Substitutions in a minibinder against a Knr4/Smi1-like protein

The target was a Knr4/Smi1-like domain-containing protein from Burkholderiales.

Target sequence: MQLAVRDIADRLLEHRRAGWIGSRPLFKQYAQASGPELAEVESRLGISLPASLVSWLATVGFGDIDEDLSFRAEWFSVVEQGELKSAVLFAQDTLGNFYGYLPVNERIVFFSRSEPGYAFLAQNFREFLEELERRDWRVMNWVESIQLRPYRWAA

Starting binder sequence: MVIRRRYGDYTVEMYKNYYEGGYVFQLYRDGKYLTKMMFYLDEDADVDEVMLRAFKYMLEGVEFRERLRR

The two are predicted to dock like this:
Amino acid sequence: MQLAVRDIADRLLEHRRAGWIGSRPLFKQYAQASGPELAEVESRLGISLPASLVSWLATVGFGDIDEDLSFRAEWFSVVEQGELKSAVLFAQDTLGNFYGYLPVNERIVFFSRSEPGYAFLAQNFREFLEELERRDWRVMNWVESIQLRPYRWAA
Amino acid sequence: MVIRRRYGDYTVEMYKNYYEGGYVFQLYRDGKYLTKMMFYLDEDADVDEVMLRAFKYMLEGVEFRERLRR
């Protein structure tokens, strides 16, 4: 499983996106995700990150996929309110929406600020990456027309 | 070229995305990078109006994230 995530990450790091003038790397790293930095994130969150997410971050670092989906250490947080309390946010996109996982079962959740709502995207982070790669790393292609459940704030 | 505006403790930076053709807006508070968004703008858009609209939209997203947190 961790080897499969590392293979996906290596392919992303070599992936280039063609523009009309030339091409650009698909992933833009802002910082390495060193052992100490990942430990600091886990300490701040009060939870251990899934091995697949750690393997991903250790391979690609914190950065942006396709100038859209951003993985930044300071943007990791725990959902404390509403029906998905305990979810861990690990990324956000250029429409201001968020991506997280549920610690209980590792399912990947899309949080839309509209209405607001949410939808399940994948059974775990590895499957999330597999589907995103299948869509050529275009997260908007996936979530733009996804059917949302209303997000319930109160118990 | 980066265009910058301040709104209280917040700063919005705007720049053109050379590959996608839109404009990227980034929101900061006291130097802390909070979020970003990308929009397409008309050629004759009023920069001050656009920057304020982007600020308000991004702030709503930050407030949604903060509500999820507490």

All structures and outcomes here were computed rather than measured, with each change judged by how a model scored the predicted interface.

The first mutant was L68N. Binder Leu68, on the helix, lay against target Val79, Phe111, Tyr151 and Trp153, and its backbone hydrogen-bonded to those of Glu80 and Gln81. The mutant came out far behind in the prediction, and the starting sequence remained the working design. The model could not place it reliably, probably because a polar amide is a poor fit for such a hydrophobic pocket.

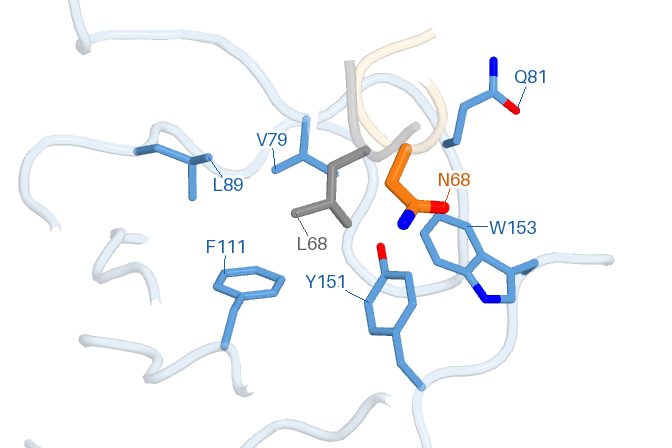
L68N overlaid on the starting pose near target Val79, Phe111, Tyr151 and Trp153, with the old side chain gray, the new one orange and target residues blue. Dashes in these pictures mark polar contacts in a single prediction; only those that persist from model to model count as bonds in the text.

G61V and F64L were made together on the helix. Binder Gly61 only grazed target Phe98 and Arg113, while Phe64 met Phe98, Ser112, Arg113, Pro116 and Trp153. The pair was computed to be favorable and entered the working design. Val61 rested against target Gly96, Phe98 and Arg113, Leu64 touched Phe98, Phe111, Arg113 and Trp153, and binder Leu68 now reached Phe98 too. Adding bulk at one position and trimming it a turn later may have improved the fit, though neither substitution could be credited alone.

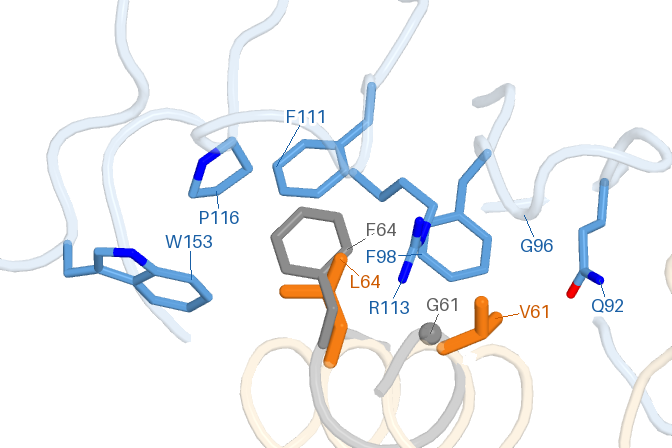
G61V and F64L beside target Gly96, Phe98, Phe111, Arg113 and Trp153.

K36Y changed the binder's fourth strand, where Lys36 made a salt bridge to target Asp64 and a hydrogen bond to Ser70. This mutant was superior by the score and became the working design. Tyr36 lay among target Glu67, Ser70, Trp75, Gln92, Asp93 and Thr94, hydrogen-bonding to the backbone at Glu67, Gln92 and Thr94. A broad ring with a polar tip seemed to suit this partly polar surface well enough to outweigh the lost salt bridge.

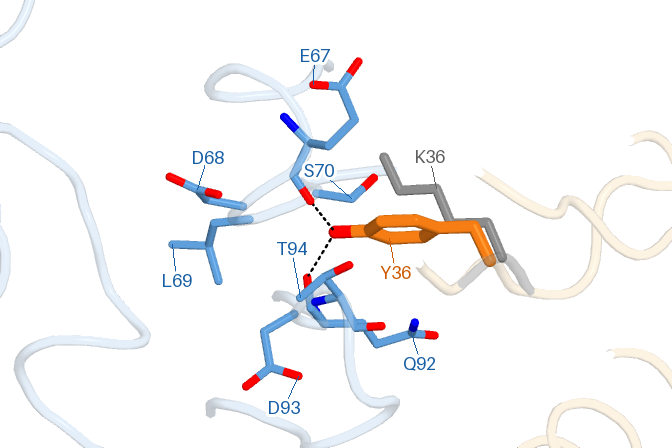
K36Y among target Glu67, Ser70, Gln92, Asp93 and Thr94.

Y36R then replaced that tyrosine, which spanned the target from Glu67 to Thr94, with a positive side chain. It came out behind in the prediction and was dropped. Arg36 restored the salt bridge to target Asp64 and hydrogen-bonded to Ser70 and the Glu67 backbone, but the ring's broad packing was gone. As with lysine, charge pairing appeared to be worth less here than covering the surface.

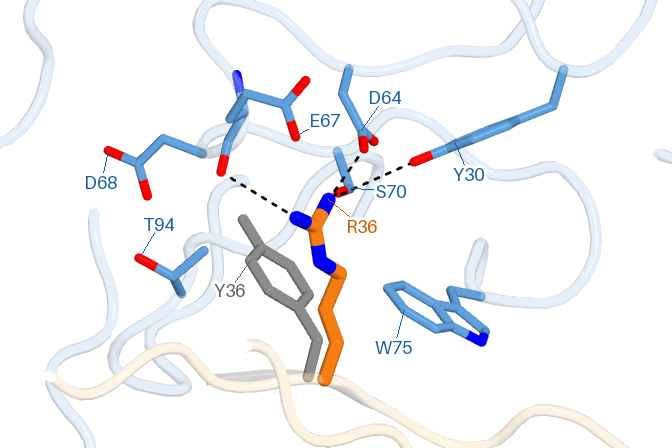
Y36R near target Asp64, Glu67, Ser70, Trp75 and Thr94.

The next mutant combined Y36R, again removing the ring beside target Trp75 and Thr94, with G22N, at a third-strand glycine that had no consistent target contact. It was inferior to the working design by the score. Binder Asn22 also stayed clear of the target, while Arg36 engaged Asp64 and Glu67, and binder Met38 lost its backbone pairing with Thr94. Losing the tyrosine was probably explanation enough.

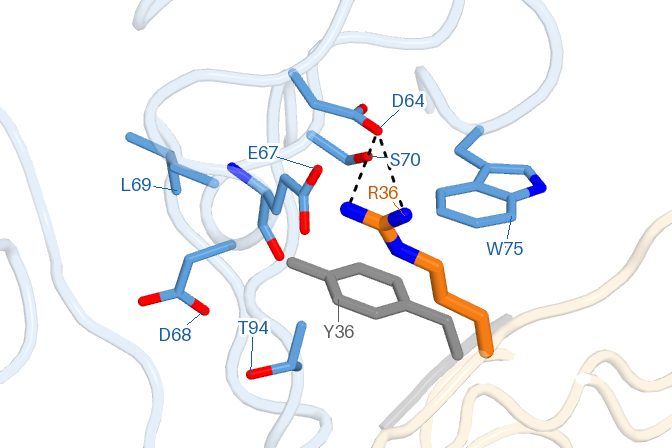
Y36R, from the mutant with G22N, near target Asp64, Glu67 and Thr94.

L68F enlarged the binder leucine held by target Val79, Phe98, Phe111, Tyr151 and Trp153. It came out about level in the prediction, so leucine was kept. Phe68 touched the same residues and preserved the backbone bonds to Glu80 and Gln81. The pocket apparently accepted either hydrophobic shape without rewarding extra size.

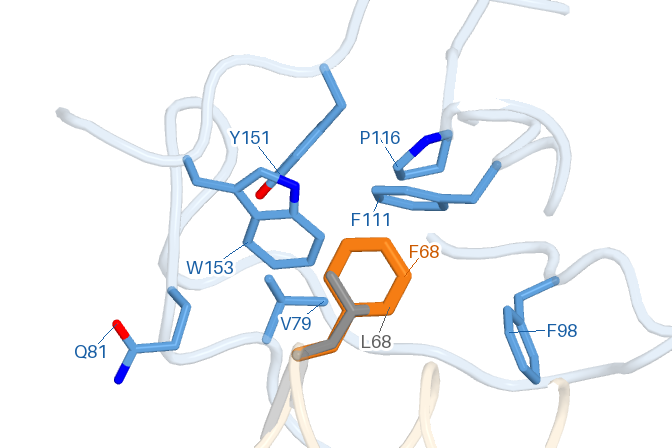
L68F among target Val79, Phe98, Phe111, Tyr151 and Trp153.

Y57F was paired with R70S. Binder Tyr57, on the helix, leaned on target Leu95 and Arg113 and hydrogen-bonded to both, while the terminal Arg70 made a backbone hydrogen bond to Gln81. The pair was computed to be unfavorable and was not kept. Phe57 retained the packing without the hydrogen bonds, and Ser70 of the binder still bonded to Gln81. The missing hydroxyl was a possible cause, but its effect could not be separated from that of R70S.

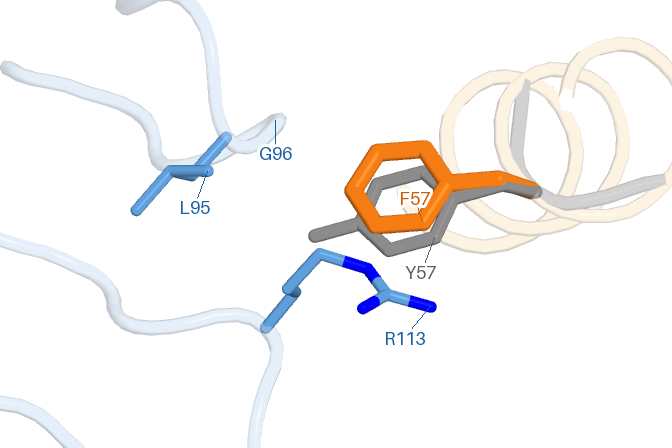
Y57F beside target Leu95, Gly96 and Arg113.

Y19W and L68R came next. Binder Tyr19, in a loop, touched target Gly19 and Arg24, and Leu68 filled the pocket by Phe111 and Trp153. This mutant was far inferior by the score, leaving the working design unchanged. No dependable binding arrangement emerged. A charge in the hydrophobic pocket was the likelier culprit, given the result with asparagine, although Trp19 could have contributed.

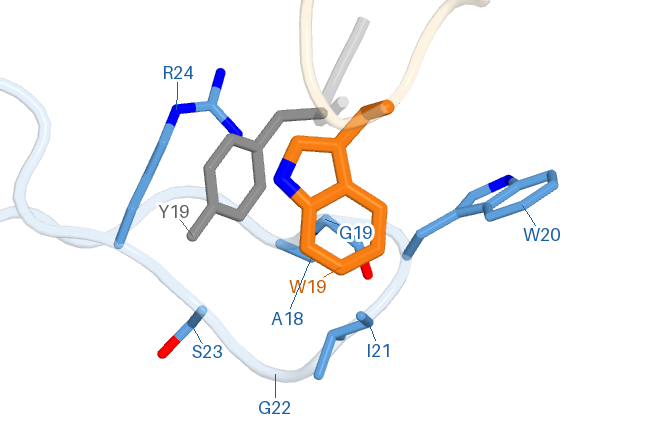
Y19W overlaid on the working design's pose near target Gly19, Trp20 and Arg24.

Another mutant carried Y36W and L68S, altering both the tyrosine beside target Gln92 and Thr94 and the leucine against Val79 and Phe111. It fell far behind in the prediction and was discarded. The model again found no convincing placement. Serine is small and polar and would probably leave the pocket unfilled, so the result said little about tryptophan at binder position 36.

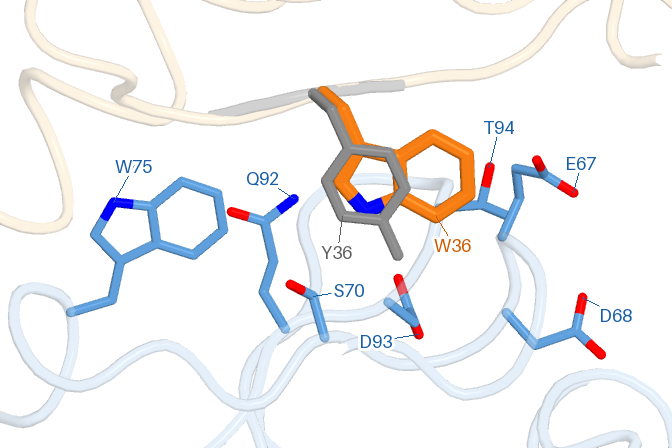
Y36W overlaid on the working design's pose near target Glu67, Trp75, Gln92 and Thr94.

L34W was tried with R70K. Binder Leu34, on the fourth strand, made only marginal contact with target Trp75, and Arg70 bonded through its backbone to Gln81. The combination was computed to be strongly unfavorable and was set aside. Trp34 made a backbone hydrogen bond to Trp75, Lys70 merely brushed Glu80 and Gln81, and binder Tyr36 lost its hydrogen bonds to Gln92. The bulky indole may have disturbed the strand, but the contacts did not clearly explain so large a drop.

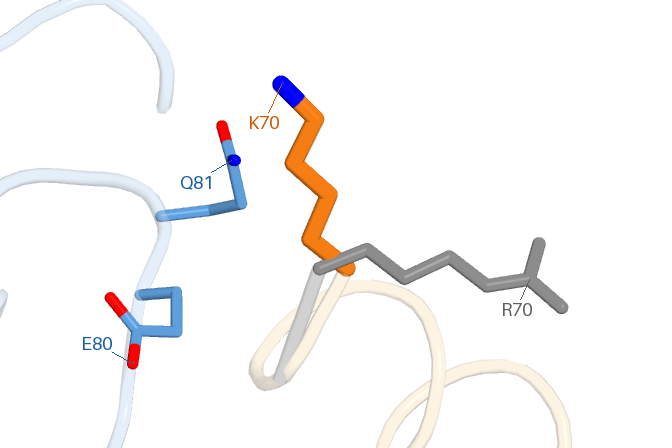
R70K beside target Glu80 and Gln81.

Y33W and M37S changed the same strand. Binder Tyr33 lay against target Arg72 and Trp75, with a backbone hydrogen bond to the latter, and Met37 scarcely reached Thr94. By the score this mutant was much inferior, and the working design stood. Trp33 kept the packing but not the hydrogen bond, Ser37 had no lasting contact, and binder Tyr36 lost touch with target Glu67. Either substitution might have shifted the strand and unseated the tyrosine.

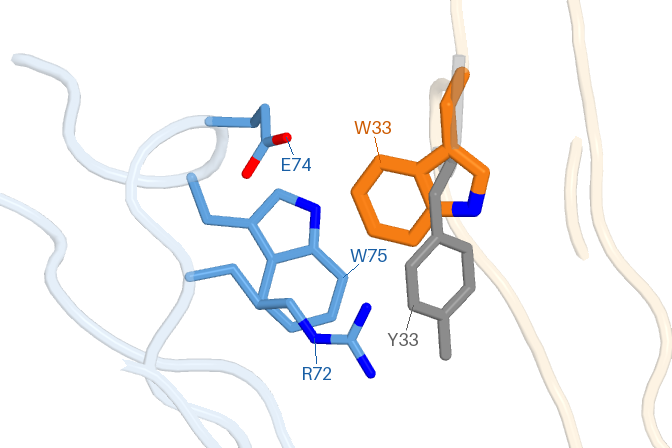
Y33W beside target Arg72, Glu74 and Trp75.

Y33D and L64R put charges at two binder positions: the tyrosine against target Arg72 and Trp75, and the leucine against Phe98, Phe111, Arg113 and Trp153. The mutant came out far behind in the prediction and was not carried forward. Its position on the target was left unresolved. Arg64 would have faced aromatic rings and the like charge of Arg113, while Asp33 offered no ring to lay against Trp75, so either could have been responsible.

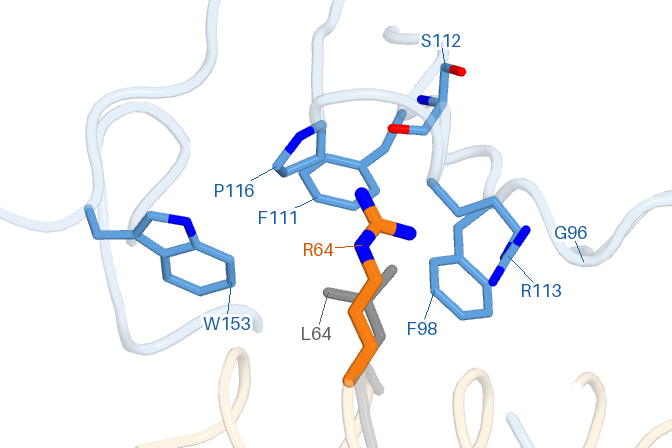
L64R overlaid on the working design's pose near target Phe98, Phe111, Arg113 and Trp153.

Y19V shrank the binder loop residue that touched target Gly19 and Arg24. It was computed to be roughly neutral, and tyrosine stayed. Val19 still met Arg24 and added a backbone hydrogen bond to it, suggesting that the ring was dispensable.

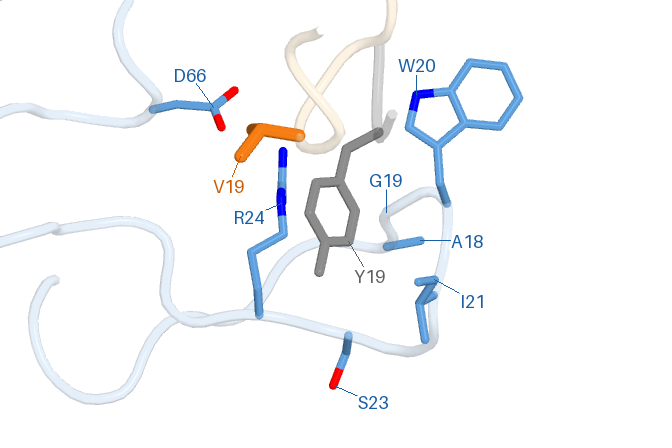
Y19V near target Gly19, Trp20, Arg24 and Asp66.

Y19I, at that same site by target Gly19 and Arg24, was combined with R69M, near the end of the helix, where binder Arg69 only skimmed Val78 and Glu80. The score was essentially unchanged, and neither was adopted. Ile19 rested on target Arg24 and Met69 reached Ser77, while binder Glu20 lost its salt bridge to Arg24. These peripheral contacts seemed to matter little, unless gains and losses cancelled.

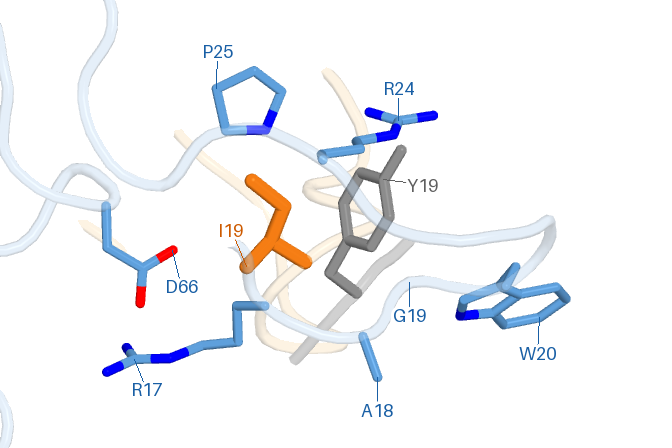
Y19I near target Arg17, Gly19, Arg24 and Asp66.

M37I and M38L replaced adjacent methionines on the fourth strand. Binder Met37 made slight contact with target Thr94, and Met38 paired with it backbone to backbone. This mutant came out ahead in the prediction and became the working design. Both Ile37 and Leu38 now sat against Thr94, and the backbone pairing survived. Branched, less flexible side chains may have steadied the strand against this target loop, though their separate shares were unknown.

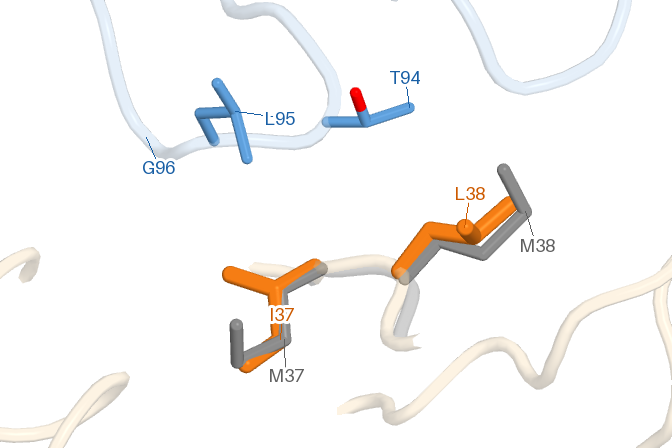
M37I and M38L beside target Thr94, Leu95 and Gly96.

Y19V and Y57F were then tried together. Binder Tyr19 now touched target Arg17, Arg24 and Asp66 and hydrogen-bonded to the Pro25 backbone, while Tyr57 still touched and bonded to Leu95 and Arg113. The mutant was about even with the working design by the score and was not adopted. Both replacements kept the packing and lost the hydrogen bonds. The Tyr57 hydroxyl therefore looked inessential here, which suggested that the earlier loss with Y57F owed something to R70S or to the different background.

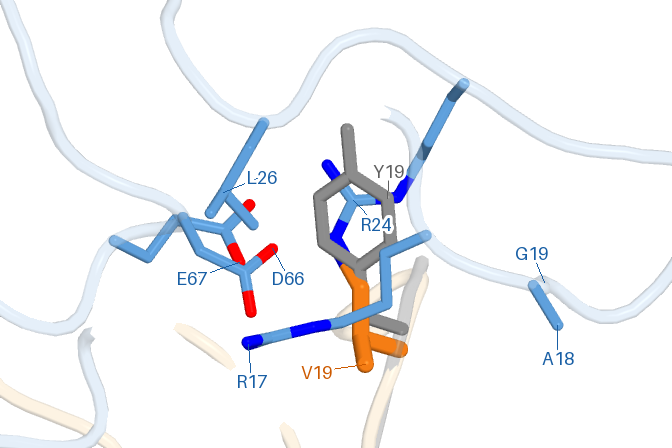
Y19V, from the mutant with Y57F, near target Arg17, Arg24 and Asp66.

Y36R and L68R placed arginines at the binder tyrosine by target Glu67, Trp75 and Gln92 and at the leucine in the Phe111 pocket. The pair was computed to be highly unfavorable and was rejected. The binder took up a different pose, with Arg36 against target Trp75 and Arg68 making no stable contact. Since Y36R alone had cost less, the charge at position 68 probably added much of the damage.

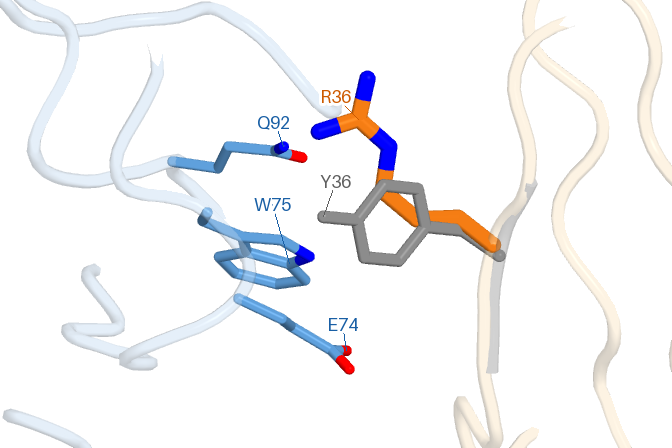
Y36R near target Glu74, Trp75 and Gln92, with the earlier binder overlaid on the mutant's pose.

The best design overall was the working design carrying K36Y, M37I, M38L, G61V and F64L. It came out far ahead of the start in the prediction, with a confidently modelled interface.

Final binder sequence: MVIRRRYGDYTVEMYKNYYEGGYVFQLYRDGKYLTYILFYLDEDADVDEVMLRAFKYMLEVVELRERLRR

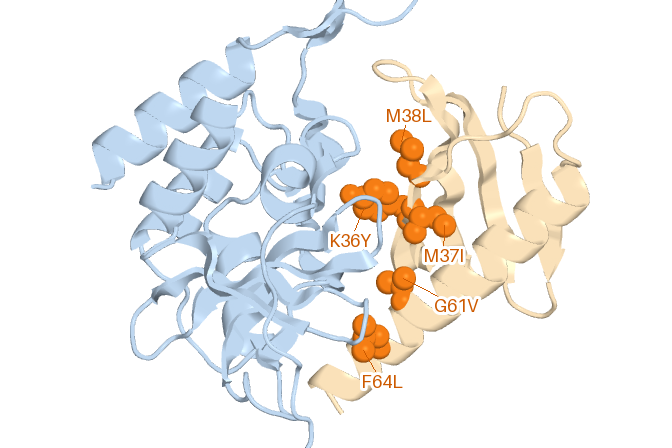
The final complex, with the target pale blue, the binder pale orange and the side chains that differ from the start shown as orange spheres.

The predictions favored a binder that met this target with both a helix and a strand. On the helix, position 68 needed a sizeable hydrophobic side chain, leucine or phenylalanine, for the pocket of target Val79, Phe98, Phe111, Tyr151 and Trp153. Valine at binder position 61 and leucine at 64, favored as a pair, extended the nonpolar face over target Phe98, and a ring at 57 covered Leu95 and Arg113. On the strand, the model preferred tyrosine at 36, with its packing and hydrogen bonds between target Glu67 and Gln92, followed by isoleucine and leucine against Thr94. Binder loop position 19 tolerated smaller hydrophobic residues.

The clearest things to avoid, by these predictions, were a polar or charged side chain at binder position 68 and trading Tyr36 for a salt bridge to target Asp64. Arginine at binder position 64, serine at 37 and replacements of Tyr33, Leu34 or Arg70 also appeared only in disfavored mutants, but none was tested alone.